Substitutions in a minibinder against a VapC family toxin

The target was a VapC family toxin of a type II toxin-antitoxin system from Actinomycetes.

Target sequence: MIVLDANVLIAHFAIRDAHSARALELLDTDEELSIHPITLAEVLTRPARDGRADLYRERIATMGIEQLPVPTEQPLALAKLRASTSLRLPDCCVLAAAMETGATLATFDTALAKVASDHGVTIAQ

Starting minibinder sequence: DEDEDEDEEEEDWKLTNLALDLSSKLVKAARKEGGGLDKYEIRKLALKSFPIVRKFIVEIAEELKQ

Modelled complex:
């Protein structure tokens, strides 16, 4: 299982992004792909400005990217991550999801990747 | 100029939206015709069709300007 940071999907959709080719490689896998609800909201923000949020949401579902449930204990885990790291709350959501599922984390954010590695999370190369 | 960069980004996202809409219709049609595609085959179809359709739209638009 792979948990996706928002910048992977954003780079895929924004074809001129410097990471778009690498995003395609990360998404072109037989692994299960998953996303946190907050991460999905981040991805959908620009499409929502264009009135296209449903189009992108349906595309993400068609790609077989599953939205993760939020465990009852996750708010406490997020608070602990924010208190002990410099991560912004959306990054804490992605990291908590990876830790809770044992998933590999896919991200282009080097700061998030470093913190995640320190927490025993495997980073997709 | 920042206004020019913003207009170019807006046009780029409009093209992305069109390409995504068209490629989603193609994927839906291919799923209906193919029958029995597993989720990974559908993923690969979705991933590959989007940049191809976007490139096609750009190339057609360029030819129509001639």

All structures and effects described here were predicted computationally, and none was confirmed by experiment.

The first mutant changed binder Ala46 to Arg and Leu47 to Tyr. The alanine had rested against target Arg59, and the leucine against target Leu24, Leu27 and Asp28. Following these substitutions, predicted binding was greatly reduced, and the starting design remained the parent sequence. No reliable placement of the binder emerged, so crowding by the larger side chains was only a possible cause.

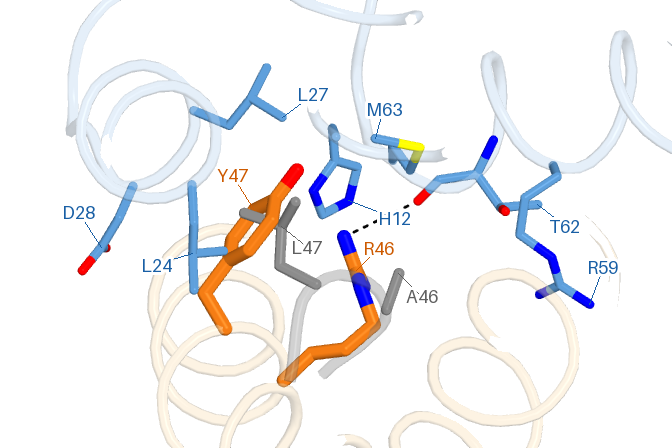
Binder Leu47 to Tyr and Ala46 to Arg, old side chains gray and new ones orange, with target Leu24, Leu27 and Arg59 in blue. The close-ups each come from a single predicted structure, whose polar contacts are dashed; the text counts only contacts that most of the models share.

In the binder's first helix, Asn17 to Trp and Ser23 to Glu replaced residues that had hydrogen bonded to the target, the asparagine to Asp50 and Tyr56 and the serine to Arg59. For this mutant, modelled association was disfavored relative to the parent sequence. The glutamate formed a salt bridge with target Arg59, but the tryptophan offered only packing, which may not have repaid the lost hydrogen bonds.

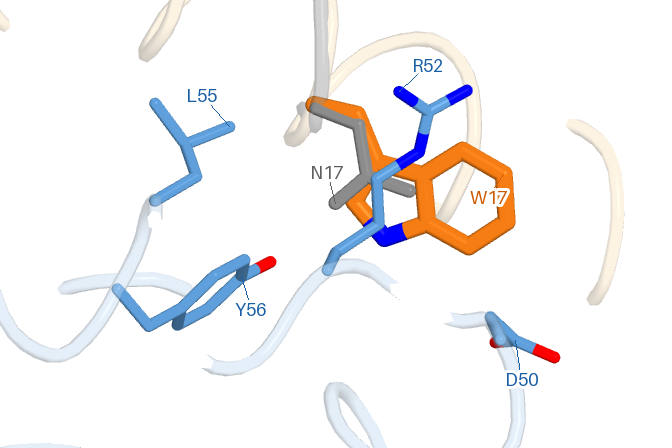
Binder Asn17 to Trp, with target Asp50, Arg52 and Tyr56.

In the second helix, binder Ala46 to Leu was paired with Ser49 to Gln. Both old residues had met target Arg59, the serine only faintly. The computed outcome was negative for binding. The glutamine found no steady partner, while the leucine reached target Thr62 and Met63 but lost the alanine's backbone hydrogen bond to Arg59. Its bulk may have displaced the helix.

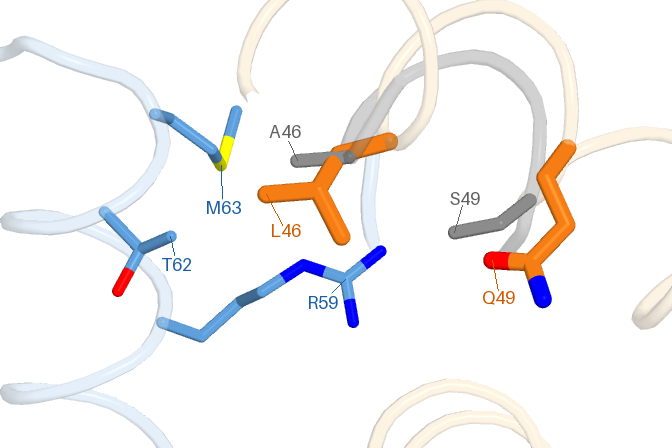
Binder Ala46 to Leu and Ser49 to Gln, with target Arg59, Thr62 and Met63.

Binder Arg43 to His came with Pro51 to Arg. The arginine at 43 had hydrogen bonded to the target backbone at Thr29, Glu31, Met63 and Gly64, while the proline had grazed target Ile15. Our model suggested that the pair hardly affected recognition, and the parent sequence was kept. The histidine bonded to the target backbone at Leu27 and Met63, and new bonds from binder Arg54 perhaps made up for the smaller network.

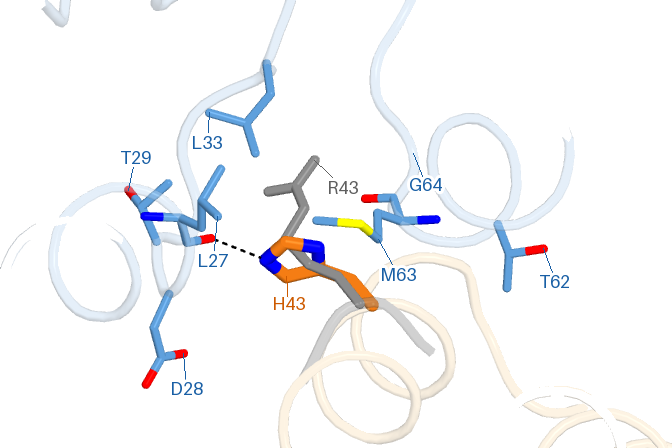
Binder Arg43 to His, with target Leu27, Thr29, Met63 and Gly64.

Binder Pro51 to Arg was then combined with Ala46 to Ile, altering the residues beside target Ile15 and Arg59, respectively. These substitutions were predicted to be detrimental to binding. Like leucine, isoleucine gained contact with target Thr62 and Met63 and lost the backbone bond to Arg59. Since the proline substitution had been tolerated in another pairing, position 46 was the likelier cause.

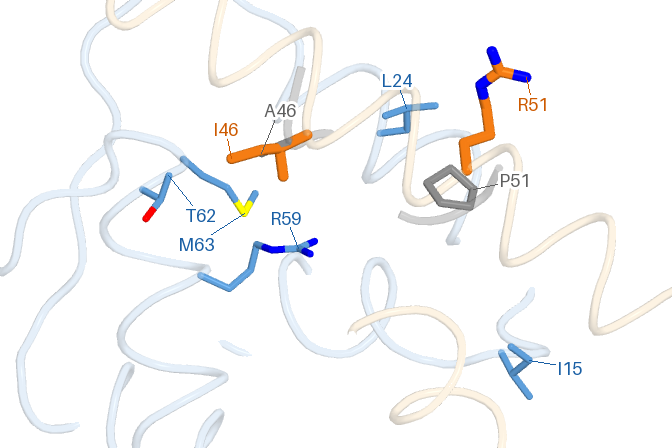
Binder Ala46 to Ile and Pro51 to Arg, with target Ile15, Leu24, Arg59 and Met63.

The next mutant changed binder Val27 to Lys and Lys48 to Asn. The valine had lain just within reach of target Arg59 and Thr62, and the lysine had formed a salt bridge with target Asp28. Following the change, predicted binding fell sharply. The complex was too uncertain for its contacts to be read, although a positive charge near Arg59 and the removal of a salt bridge were both plausible costs.

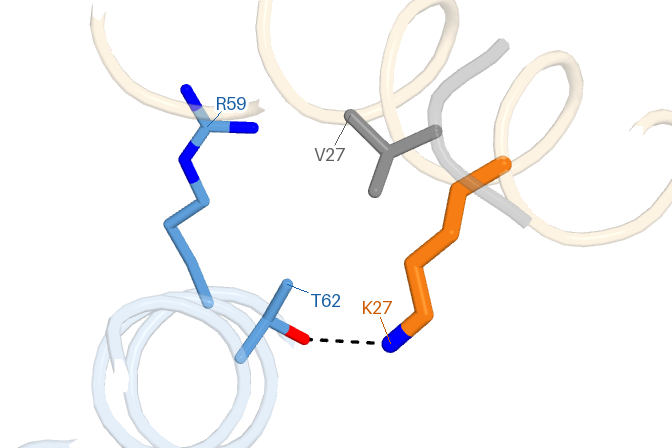
Binder Val27 to Lys, with target Arg59 and Thr62.

Binder Tyr40 to Gln and Ala46 to Met replaced a ring lying on target Asp30 and the small residue against target Arg59. For the binder carrying both, modelled association was strongly disfavored. The glutamine scarcely reached Asp30. The methionine kept the backbone bond to Arg59 and added packing, but binder Lys39 and Ile42 lost contacts with target Glu32 and Thr62. Bulk at 46 therefore seemed to disturb the seating of the helix even when that bond survived.

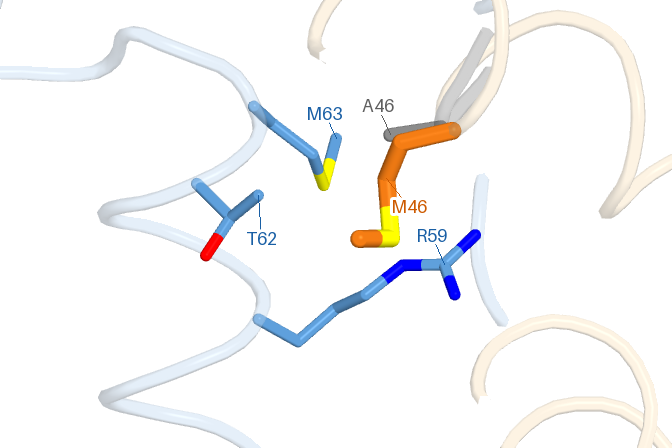
Binder Ala46 to Met, with target Arg59, Thr62 and Met63.

Binder Glu10 to Trp accompanied Leu20 to Asp. The glutamate had only brushed target Arg46, whereas the leucine had nestled among target Phe13, Leu55, Tyr56 and Arg59. Against the parent sequence, the computed outcome was strongly negative for binding. The tryptophan made no lasting contact, and the aspartate engaged target Arg52 and Tyr56 through polar bonds. These were probably a poor exchange for covering a largely hydrophobic patch.

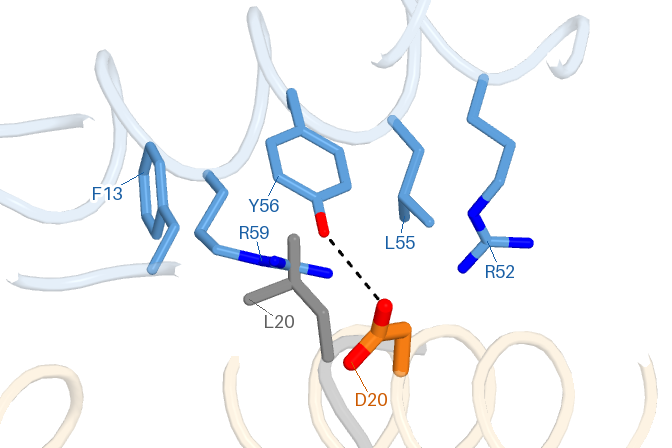
Binder Leu20 to Asp, with target Phe13, Arg52, Leu55 and Tyr56.

Another mutant changed binder Asp12 to Tyr and Trp13 to Gln. The aspartate had paired with target Arg16, and the tryptophan had covered target Phe13, Arg46 and Tyr56. Our model suggested little effect on recognition, and neither was retained. The tyrosine lay against target Ile15 and hydrogen bonded to Arg16, while the glutamine bonded to Tyr56. Packing gained at one position may have balanced packing lost at the other.

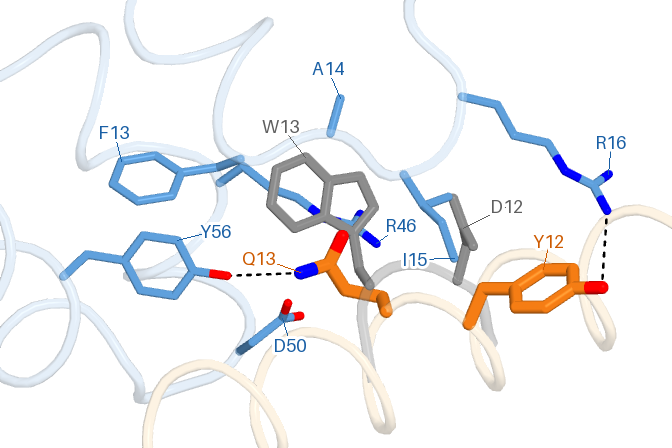
Binder Trp13 to Gln and Asp12 to Tyr, with target Phe13, Ile15, Arg16 and Tyr56.

Binder Tyr40 to Asn and Ile42 to Thr shortened side chains that had touched target Asp30 and Thr62, respectively. Applied to this binder, they were predicted to be about neutral for binding and were not carried forward. The asparagine made no stable contact and the threonine only skimmed Thr62, which suggested that the original contacts were dispensable.

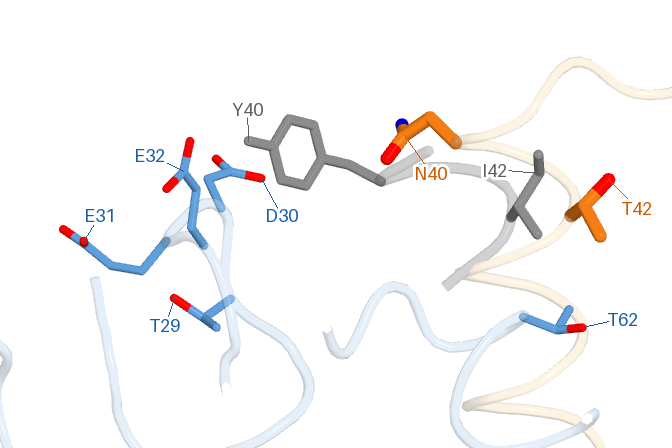
Binder Tyr40 to Asn and Ile42 to Thr, with target Asp30, Glu32 and Thr62.

Binder Ser49 to Ala was joined by Phe50 to Tyr. The serine had hardly met target Arg59, and the phenylalanine had sat against target His12, Phe13 and Ile15. Following these substitutions, predicted binding was enhanced, and the mutant became the parent sequence. The tyrosine stayed on His12 and Phe13 and added a hydrogen bond to the Phe13 backbone, while binder Arg54 gained one to the His12 backbone. A hydroxyl on an already seated ring was a plausible explanation, but alanine, despite having no steady target contact, may have stabilized the helix.

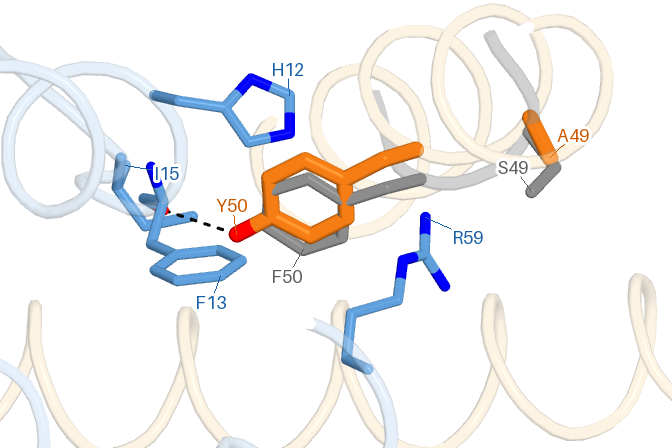
Binder Phe50 to Tyr and Ser49 to Ala, with target His12, Phe13, Ile15 and Arg59.

The new parent sequence received Asp21 to Glu and Tyr40 to Phe. The aspartate had grazed target Leu55, and the tyrosine had rested on target Asp30 while hydrogen bonding to Glu32. Modelled association was on par with the parent sequence, which was kept. The phenylalanine preserved the packing without the hydrogen bond, and the glutamate formed a salt bridge with target Arg52. These effects were perhaps small or offsetting.

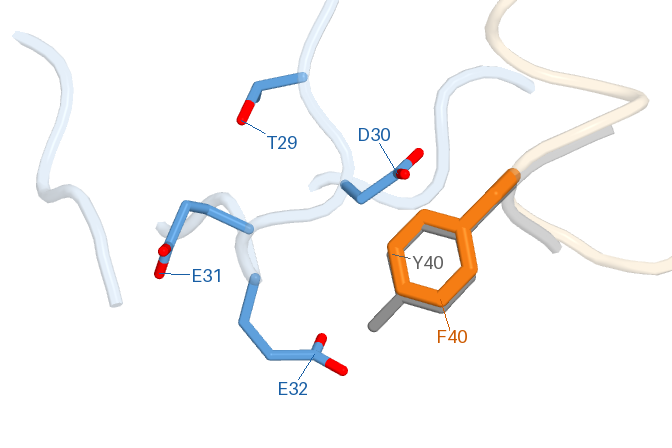
Binder Tyr40 to Phe, with target Asp30 and Glu32.

Binder Glu9 to Asp and Leu20 to Phe altered a now marginal contact with target Arg46 and the residue seated among target Phe13, Leu55, Tyr56 and Arg59. The computed outcome was strongly negative for binding. The aspartate had no steady partner, the phenylalanine missed Leu55, and binder Arg54 lost its bonds to the target backbone at His12 and Ala14. The rigid ring may have been too large for the site and shifted the binder.

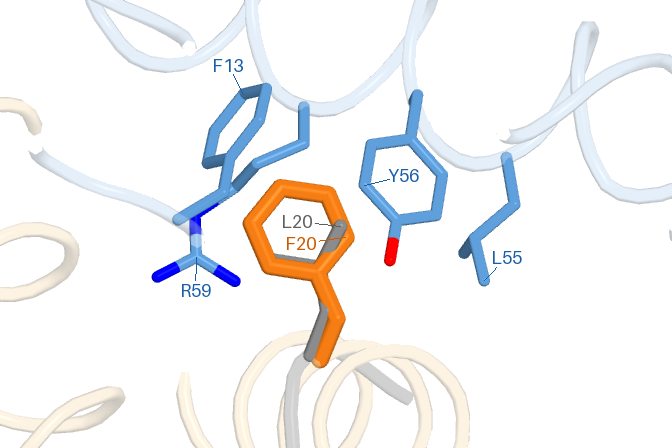
Binder Leu20 to Phe, with target Phe13, Leu55, Tyr56 and Arg59.

Binder Ser23 to Asp and Ala46 to Trp changed residues that had both hydrogen bonded to target Arg59, the alanine through its backbone. Our model suggested that the pair hindered recognition. The aspartate formed a salt bridge with Arg59. The tryptophan lost the backbone bond and lay on target Met63, where binder Arg43 no longer packed. Crowding at 46 again seemed likely, although a cost from the acid at 23 could not be excluded.

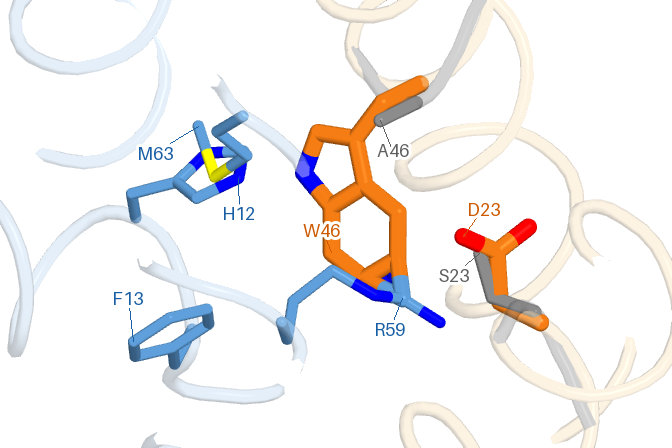
Binder Ala46 to Trp and Ser23 to Asp, with target Phe13, Arg59 and Met63.

Binder Leu20 to Val came with Lys44 to His. The leucine had occupied the patch around target Phe13 and Leu55, and the lysine had formed salt bridges with target Asp28 and Asp30. The substitutions were predicted to be beneficial for binding, and both entered the parent sequence. The valine kept all of the leucine's partners, and the histidine hydrogen bonded to Asp28. A smaller aliphatic side chain may have fitted more comfortably, but the contacts did not clearly explain the gain or assign it to either change.

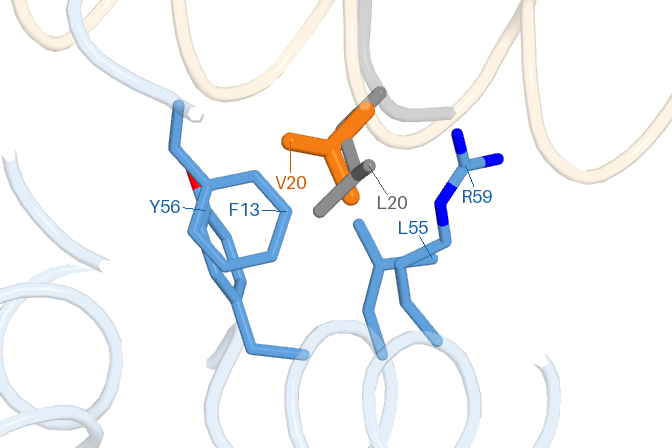
Binder Leu20 to Val, with target Phe13, Leu55, Tyr56 and Arg59.

Next came binder Ser24 to Glu and Leu47 to Met. The serine had hydrogen bonded to target Arg59, and the leucine had lain on target Leu24, Leu27 and Asp28. Following the change, predicted binding was essentially unaltered, so the parent sequence stood. The methionine also reached target His12 and Met63, while the glutamate bonded to target Arg59 and Thr62 but approached target Glu58. Repulsion between the acids may have cancelled the added contacts.

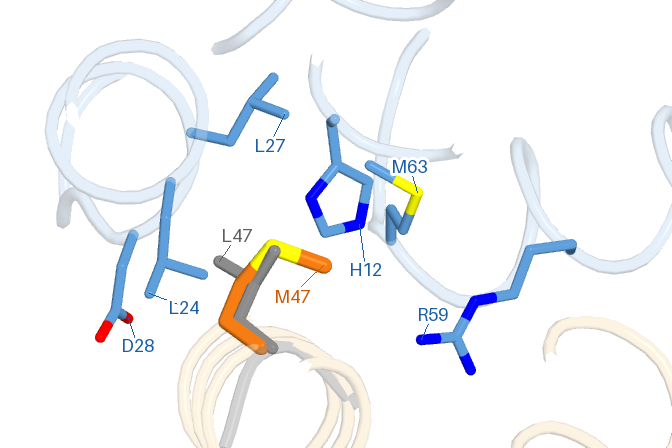
Binder Leu47 to Met, with target His12, Leu24, Leu27 and Met63.

Binder Asn17 to His was paired with Tyr40 to Gly. The asparagine had hydrogen bonded to target Asp50 and Tyr56, and the tyrosine had contacted target Asp30 and Glu32. For this mutant, modelled association roughly matched the parent sequence, and neither change was adopted. Unlike the earlier tryptophan, histidine preserved hydrogen bonds to both partners, probably explaining its tolerance. The glycine lost touch with the target, again suggesting that position 40 mattered little.

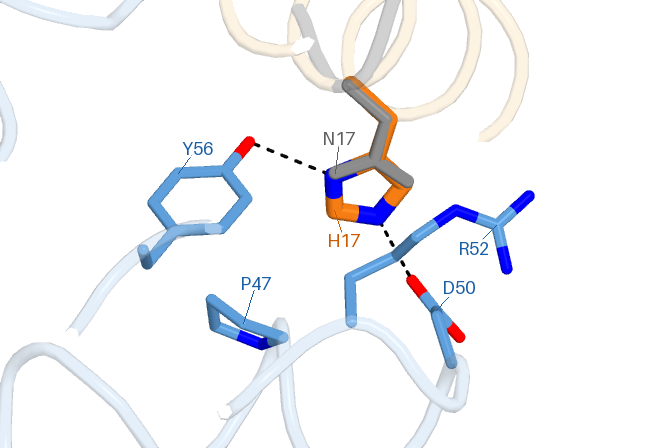
Binder Asn17 to His, with target Asp50, Arg52 and Tyr56.

The best design overall carried Leu20 to Val, Lys44 to His, Ser49 to Ala and Phe50 to Tyr. It was predicted to bind better than the starting design, with a confidently modelled interface.

Final sequence: DEDEDEDEEEEDWKLTNLAVDLSSKLVKAARKEGGGLDKYEIRHLALKAYPIVRKFIVEIAEELKQ

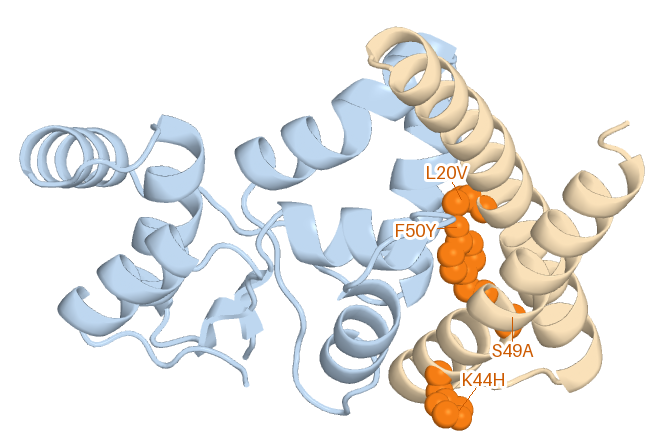
The whole final complex, with the target pale blue, the binder pale orange and the side chains that differ from the start as orange spheres.

For this target, the predictions favored two closely seated helices, although the paired substitutions left each position's role an inference. On the binder's first helix, they favored a compact aliphatic residue at 20 against target Phe13, Leu55 and Tyr56, and a hydrogen bonding residue at 17 facing target Asp50 and Tyr56. On the second, they favored alanine at 46 beside target Arg59, leucine or methionine at 47 over target Leu24 and Leu27, and tyrosine at 50 reaching the backbone of target Phe13. Alanine at 49 and histidine at 44 accompanied the gains. Binder Arg43 and Arg54 supplied further bonds to the target backbone, with histidine tolerated at 43, while position 40 accepted very different side chains.

The predictions disfavored every mutant that enlarged binder position 46, as well as those with aspartate or phenylalanine at 20. Less clearly, they argued against an acid at 23, tryptophan at 17, and lysine at 27 combined with loss of Lys48. Preserving the close fit generally appeared to matter more than adding bulk or salt bridges.